Engineer: What surface of the target is the nanobody to cover?

Analyst: The target is a response regulator transcription factor from Betaproteobacteria, possibly just one domain of it. The surface in question spans a helical stretch near the C-terminus, the neighbouring loops and the N-terminal tip. Nothing here is measured: the structures are predictions, and each effect on binding is a computed judgement of the modelled interface.

Engineer: Here is the target sequence: MKEQVEILVADDEQEIRSLLGLMLKNRGYTNITFACDGLGAIDVMQQKSLDLAFLDINMPGIDGISVLKHGMELNASCFYVIVSAQSDLHSVKDVIKAGARGFIVKPFTERKVVDLLGKFEQTYVDAAQSFEALFKSGAI

And here is the starting nanobody: QVQLVESGGGLVQPGRSLRLSCAASGYISRLSIVAWYRQAPGKQRELVASILVLGSTLYADSVKGRFTISRDNGKNTVYLQMNSLKPEDTAVYYCNVYQTSYWGQGTQVTVSS

Modelled complex:
């Protein structure tokens, strides 16, 4: 199940891509595509049906907020997470308005990534439970 | 919005099988719930089968053990394999992504001797 979840990690820093990749793999999420800039991230979004995406705010070319907005136009069902340096905290309201469902500040711990994955997982559990309840009640 | 096209219907004898396809114009996220419905003349549209976020499935009691819903991982396509068809299965079949408003033309299934 987790190994089929389609994930994008977009960050211009190789150390961050590697660290997030390892943390995700330790949780059983192994289907990960990496991008090193905003154009690469958009390219992946156009080629794959993403379920979860980690987008660095500060990427060369197209910034992460612009990538998020483009992703929301292509696939609003994807769970978008913005990854940000502490100096960018004042833009949190803007990323939520643009459609982000999660936010991580660098430097981050594995615990913070695990907590975010819990929110992601709960989103699809809640949707399934709502559908099942409607089916059992005869509403659908 | 994702557009859906149903195909694979036809006229078949009781006891035969059909495989319906639901082709999407774009992504169907693995987080999306996709369902097949059917509507017989003069009746309300009813849910037949659904595939949920985690790949678990739900079936109406009338089709349990005969119908199988599946996804194609490499394409934006959802299938309904319908075995041991009965005259009561005669209907127009539709696929839909839960909580979206798009409904295609459907595909007619007629089971008659």
């Amino acid at each position: 199940m987790k190994e089929q979840v389609e994930i994008l990690v977009a960050d211009d820093e190789q150390e961050i891509r590697s660290l997030l990749g390892l943390m995700l793999k330790n949780r059983g999420y192994t289907n990960i595509t990496f991008a090193c800039d905003g154009l690469g991230a958009i390219d992946v979004m156009q080629q794959k049906s993403l379920d979860l995406a980690f987008l660095d705010i500060n990427m060369p070319g197209i910034d992460g907020i612009s990538v998020l907005k483009h992703g929301m136009e292509l696939n609003a069902s994807c769970f978008y997470v913005i990854v940000s340096a502490q100096s960018d905290l004042h833009s949190v309201k803007d990323v939520i308005k643009a459609g982000a469902r999660g936010f991580i500040v660098k430097p981050f711990t594995e615990r913070k990534v695990v907590d975010l994955l819990g929110k992601f997982e709960q989103t699809y559990v809640d949707a399934a439970q709502s559908f099942e309840a409607l089916f059992k009640s005869g509403a659908i | 919005q994702v557009q859906l096209v149903e195909s694979g219907g036809g006229l078949v004898q009781p006891g035969r099988s059909l495989r319906l396809s639901c082709a999407a114009s774009g992504y169907i996220s693995r987080l999306s719930i996709v369902a097949w419905y059917r509507q017989a003349p003069g009746k309300q549209r009813e849910l037949v089968a659904s595939i949920l976020v985690l790949g678990s499935t739900l079936y109406a009691d009338s089709v349990k053990g005969r119908f199988t819903i599946s996804r194609d991982n490499g394409k934006n396509t959802v299938y309904l394999q319908m075995n041991s068809l009965k005259p009561e299965d005669t209907a127009v079949y539709y696929c839909n992504v839960y909580q979206t408003s798009y409904w295609g033309q459907g595909t007619q299934v007629t089971v008659s001797s």

Numbering runs sequentially along each chain, with no antibody scheme. What does I28V, in the binder's CDR1, do?

Analyst: The starting design has no reliable placement on the target, so Ile28 has no contacts to assign. Predicted binding is essentially unchanged. With valine, one carbon smaller, the placement remains uncertain, and the starting sequence stays as the working design.

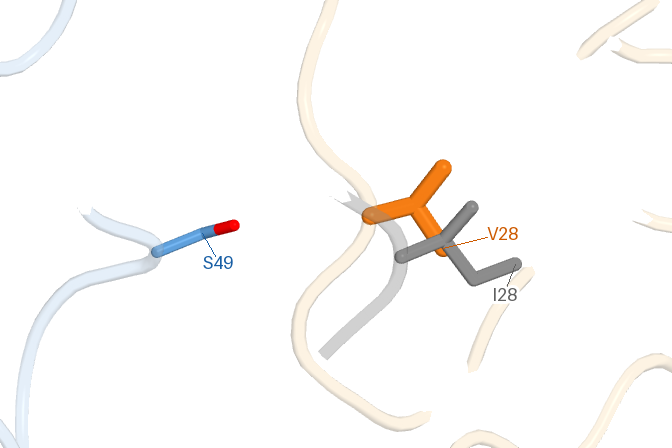
I28V near target Ser49, with the old side chain gray, the new one orange and target residues blue, as in all the close-ups. In every panel, a dashed line is a polar contact in that particular model; the text goes by what most predictions agree on, which may be fewer bonds.

Engineer: What about Y27R, next door in CDR1?

Analyst: Tyr27 likewise has no dependable partners. The mutation is predicted to leave binding about where it was. The nanobody still finds no settled position, so this says little about arginine here, and tyrosine stays.

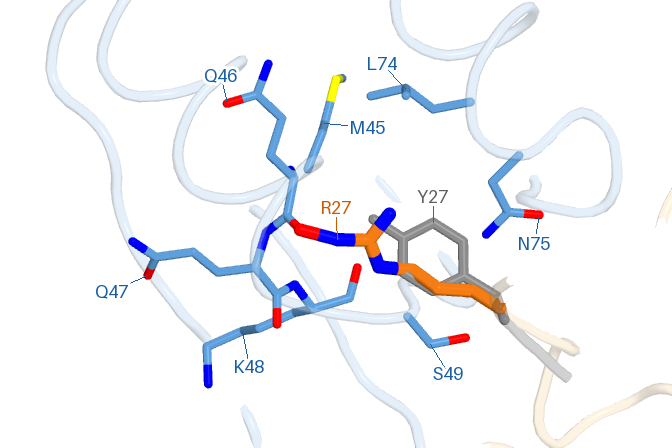
Y27R with target Met45 through Ser49, Leu74 and Asn75.

Engineer: And V53P, in CDR2?

Analyst: Val53 has no assignable contacts either. Proline is predicted to strengthen binding greatly, and this becomes the working design. The complex now has a defined arrangement, with Pro53 against Tyr124 and Ala128 on the target's helix. Proline restricts the backbone, so it may hold CDR2 in a shape that fits this nonpolar patch.

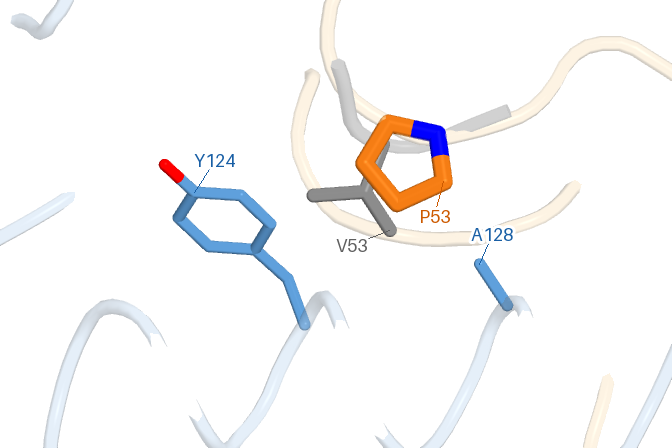
V53P with target Tyr124 and Ala128.

Engineer: How does I28V fare with Pro53 present?

Analyst: Here the backbone of Ile28 hydrogen-bonds to target Ser49. Valine is predicted to weaken binding sharply, so isoleucine stays. Val28 makes no lasting contact, and binder Tyr27 loses its links to target Gln46, Lys48 and Leu74, although framework Leu47 reaches target Ile140. Isoleucine may support the shape of CDR1, a role that could not show while the nanobody had no settled position.

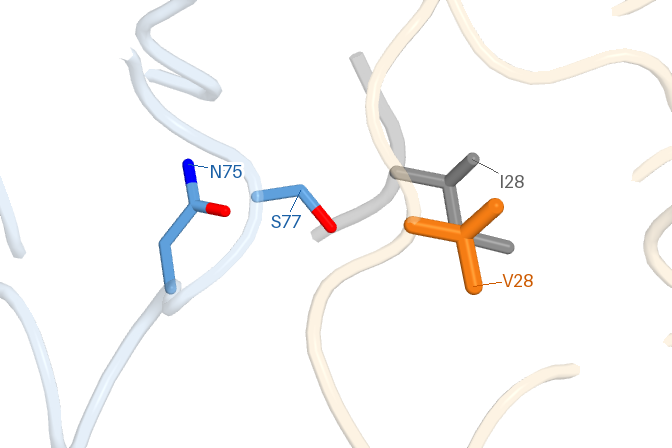
I28V with target Asn75 and Ser77.

Engineer: What happens with L58N, in CDR2?

Analyst: Leu58 lies against target Phe131 and Phe135. The change is predicted to weaken binding and is dropped. Asn58 keeps Phe135 and hydrogen-bonds to target Glu132, but leaves Phe131, while binder Pro53 slips off Ala128. The new polar bond probably cannot repay the lost nonpolar cover of an aromatic ring.

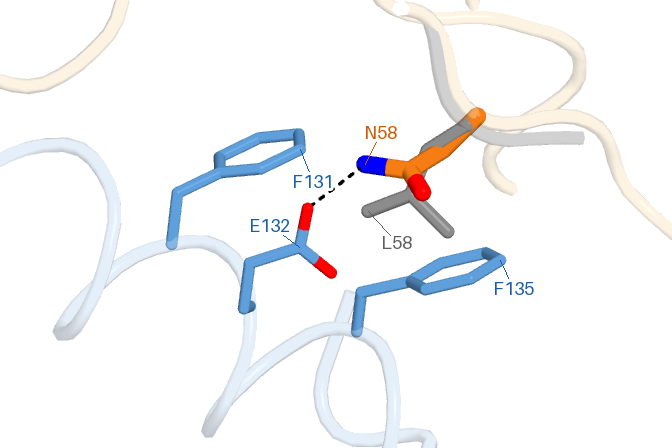
L58N with target Phe131, Glu132 and Phe135.

Engineer: Take S29R, in CDR1.

Analyst: Ser29 hydrogen-bonds to target Asp51 and rests on Ser77, which its backbone also bonds to. Arginine is predicted to weaken binding severely, so serine remains. The nanobody no longer has a credible placement. A positive charge near aspartate sounds attractive, but this spot probably has room only for a short side chain.

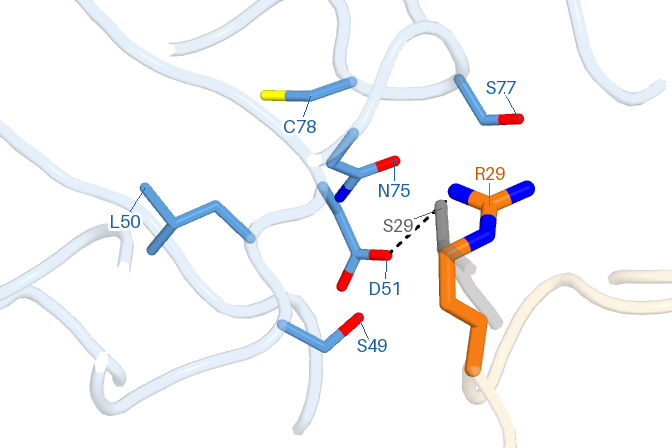
S29R with target Ser49, Leu50, Asp51, Asn75, Ser77 and Cys78.

Engineer: What does I33T do, further along CDR1?

Analyst: Ile33 covers target Ala127, Ala128 and Phe131. Weaker binding is predicted, and the working design keeps isoleucine. Thr33 touches only Phe131, and backbone bonds from binder Tyr27 to Leu74 and from Ser29 to Ser77 disappear. Threonine is likely too small and polar to fill the space over the alanines.

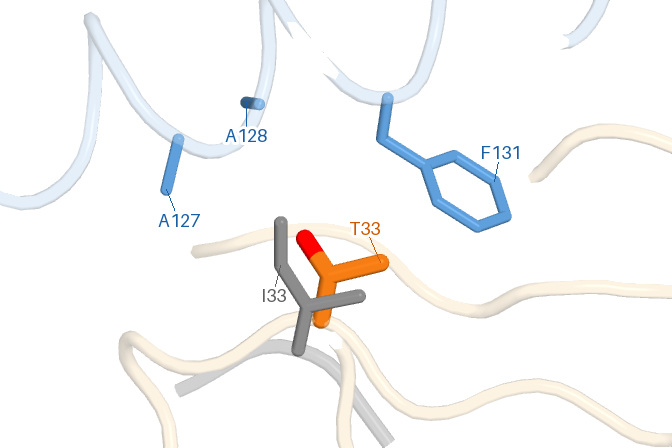
I33T with target Ala127, Ala128 and Phe131.

Engineer: How about S50N, in CDR2?

Analyst: The binder's Ser50 sits against target Phe131. This mutation is predicted to weaken binding by a wide margin and is not kept. No trustworthy arrangement remains to inspect, but the larger amide plausibly crowds the space the phenylalanine ring occupies.

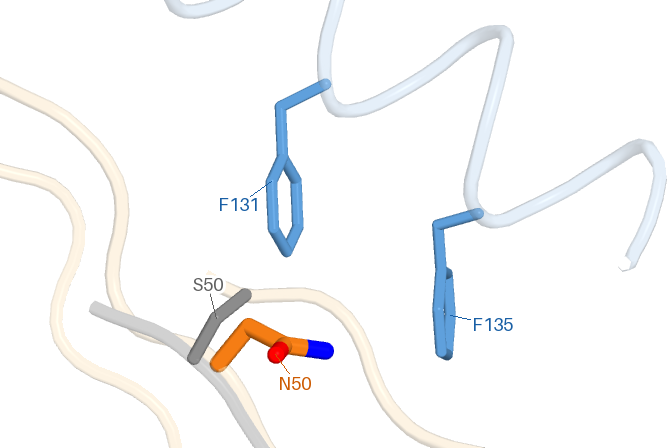
S50N with target Phe131 and Phe135.

Engineer: And L54F, also in CDR2?

Analyst: Leu54 touches target Met1 and Tyr124. Phenylalanine is predicted to strengthen binding, and it joins Pro53 in the working design. Phe54 keeps those partners and adds target Gln4 and Val5. Elsewhere, binder Tyr27 gains contact with Gln46 and Pro53 loses Ala128. The broad ring seems to bridge the target's N-terminus and helix more fully.

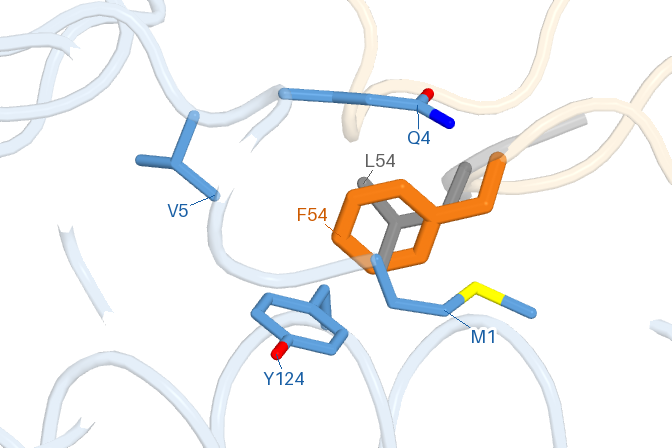
L54F with target Met1, Gln4, Val5 and Tyr124.

Engineer: What about Y98W, in CDR3?

Analyst: Tyr98 lies on target Ala127, Ser130, Phe131 and Leu134, and hydrogen-bonds to Ser130. Tryptophan is predicted to weaken binding, so tyrosine stays. Trp98 loses that bond and Leu134. Binder Pro53 regains Ala128, but Ile33 leaves it and Ala35 leaves Phe131. The bulkier ring, lacking a hydroxyl, probably disturbs the fit along the helix.

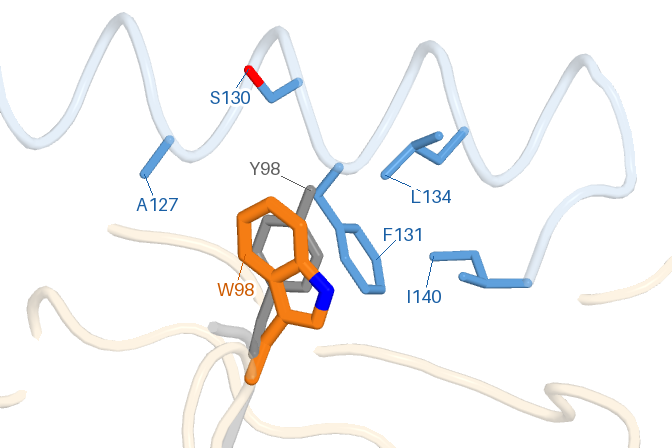
Y98W with target Ala127, Ser130, Phe131, Leu134 and Ile140.

Engineer: How does R30S fare, in CDR1?

Analyst: Arg30 touches target Gln4 and Asp51, bonding to the Gln4 backbone and holding Asp51 through a salt bridge and its own backbone. The prediction is that serine weakens binding, and it is discarded. Ser30 merely touches Gln4, and binder Tyr27 loses links to Gln46, Gln47 and Leu74. New contacts from binder Leu52 to Ala128 and Phe54 to Glu121 apparently cannot replace a long, positive side chain at this acidic spot.

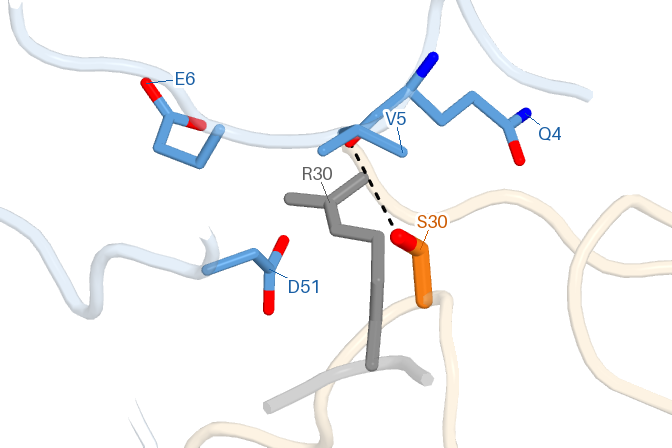
R30S with target Gln4, Val5, Glu6 and Asp51.

Engineer: What does F54Y do?

Analyst: Phe54 nestles among target Met1, Gln4, Val5 and Tyr124. Adding the hydroxyl is predicted to weaken binding, so phenylalanine stays. Tyr54 keeps all those neighbours and even hydrogen-bonds to Tyr124, so the contacts don't explain the result. Stripping water from the hydroxyl might cost more than the bond returns.

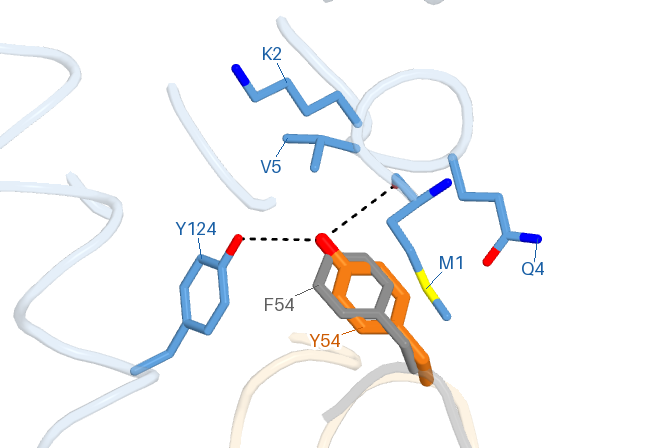
F54Y with target Met1, Lys2, Gln4, Val5 and Tyr124.

Engineer: And L58M?

Analyst: Leu58 still rests on target Phe131 and Phe135. Methionine makes no appreciable difference to predicted binding, and leucine is retained. Met58 keeps both rings and also touches target Glu132. Taken with asparagine, this suggests that nonpolar cover of Phe131 matters more than the exact side-chain shape.

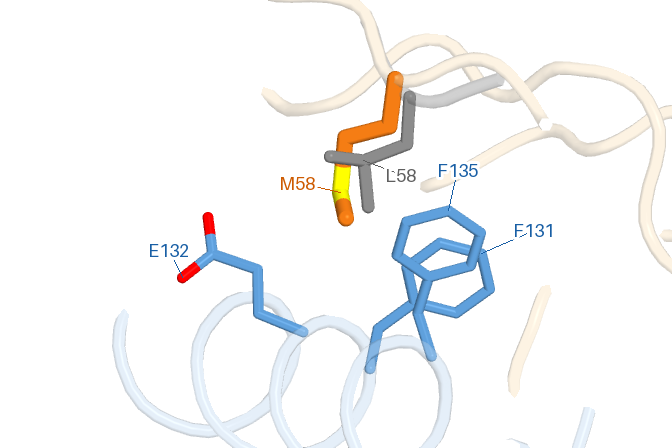
L58M with target Phe131, Glu132 and Phe135.

Engineer: What happens with Y27H?

Analyst: Tyr27 hydrogen-bonds to the backbone of target Gln46 and Gln47, touches Gln46, Lys48, Ser49 and Asn75, and pairs backbone to backbone with Leu74. Histidine is predicted to strengthen binding and enters the working design. His27 bonds to the Met45 and Gln46 backbone and to Ser49, keeping Lys48, Asn75 and Leu74. Its compact ring, able to donate and accept hydrogen bonds, may suit this polar niche better. The gain comes despite binder Ile28 losing its bond to Ser49, and Arg30 its bond to Gln4 and its packing against Asp51.

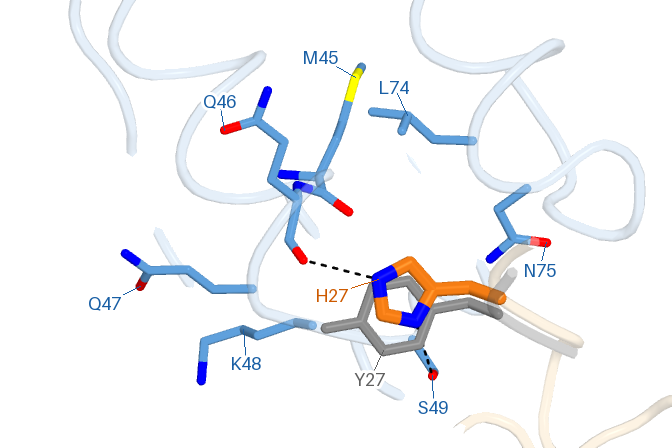
Y27H with target Met45 through Ser49, Leu74 and Asn75.

Engineer: How about L31R, in CDR1?

Analyst: Leu31 sits against target Asp51, Phe120 and Tyr124. Much weaker binding is predicted, so leucine stays. Arg31 keeps the aromatic contacts and bonds to target Thr123 and the Ser77 backbone, but comes close to the target's Arg101. Binder His27 trades Met45, Gln46 and Lys48 for bonds to Asn75 and Ser77, while Arg30 bonds to the Ser49 backbone. Charge repulsion in a largely nonpolar pocket probably outweighs the new bonds.

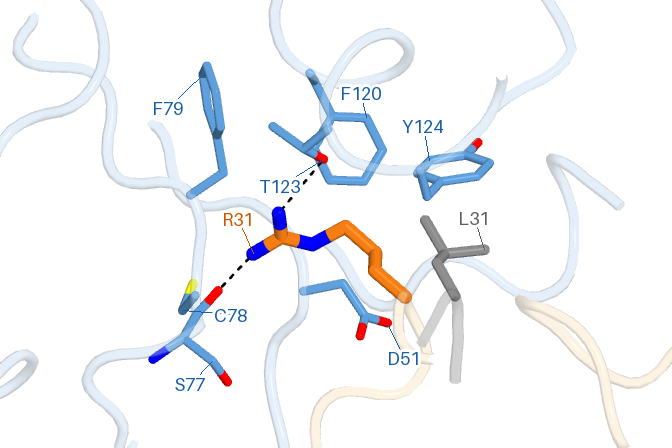
L31R with target Asp51, Ser77, Cys78, Phe79, Phe120, Thr123 and Tyr124.

Engineer: What does Y98W do with His27 present?

Analyst: Tyr98 here touches target Ala127, Phe131 and Leu134 and bonds to Ser130. Tryptophan is predicted to weaken binding heavily and is set aside. Trp98 lies on Ala127, Ser130 and Phe131, again without the hydrogen bond or Leu134, and binder Leu58 picks up Glu132. The repeated losses suggest tyrosine's shape and hydroxyl suit this site, though they don't explain the larger penalty.

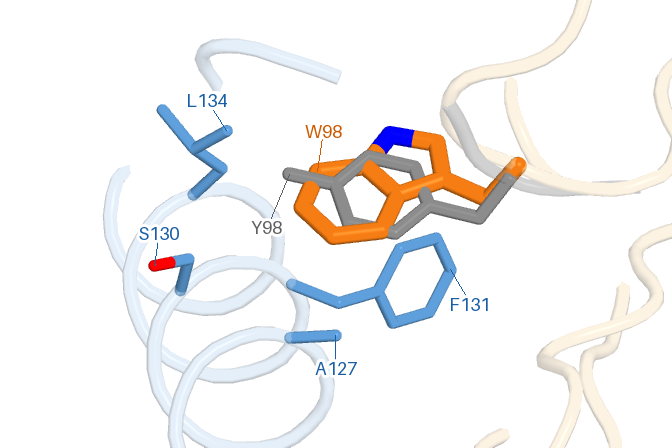
Y98W with target Ala127, Ser130, Phe131 and Leu134.

Engineer: Which design is best overall?

Analyst: Y27H/V53P/L54F has a confidently modelled interface and is predicted to bind far more strongly than the start. Its sequence is: QVQLVESGGGLVQPGRSLRLSCAASGHISRLSIVAWYRQAPGKQRELVASILPFGSTLYADSVKGRFTISRDNGKNTVYLQMNSLKPEDTAVYYCNVYQTSYWGQGTQVTVSS

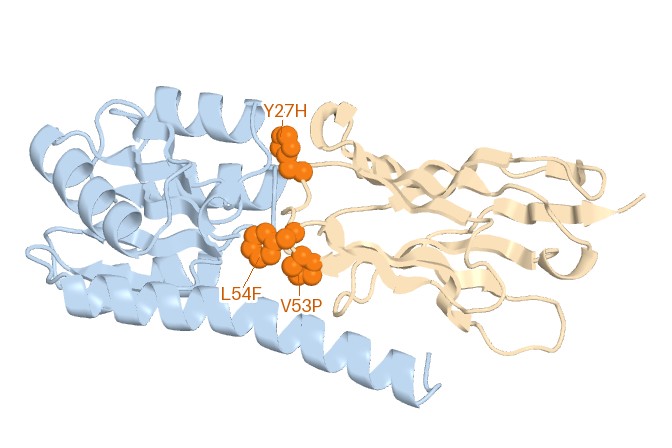
The whole final complex, with the target pale blue, the binder pale orange and the side chains that differ from the start as orange spheres.

Engineer: So what does this target want from a binder?

Analyst: The predictions favor nonpolar cover along its helix. Target Phe131 is the hub, surrounded by the binder's Ile33, Ala35, Leu47, Ser50, Leu52, Leu58 and Tyr98. Binder position 50 seems to need a small side chain, 33 and 58 hydrophobic ones, and 98 a tyrosine that bonds to target Ser130. Around target Tyr124, they favor rigid Pro53, a plain aromatic ring at 54 and uncharged Leu31.

On the polar side, they favor His27 by target Met45, Gln46 and Ser49, with Ile28 beside it, a short Ser29 bonding to target Asp51 and Ser77, and a positive Arg30, whose salt bridge in the final model is with target Glu6. They argue against extra bulk at binder positions 29, 50 and 98, positive charge near target Arg101, and polar groups on the nonpolar patches, even when those groups add a hydrogen bond.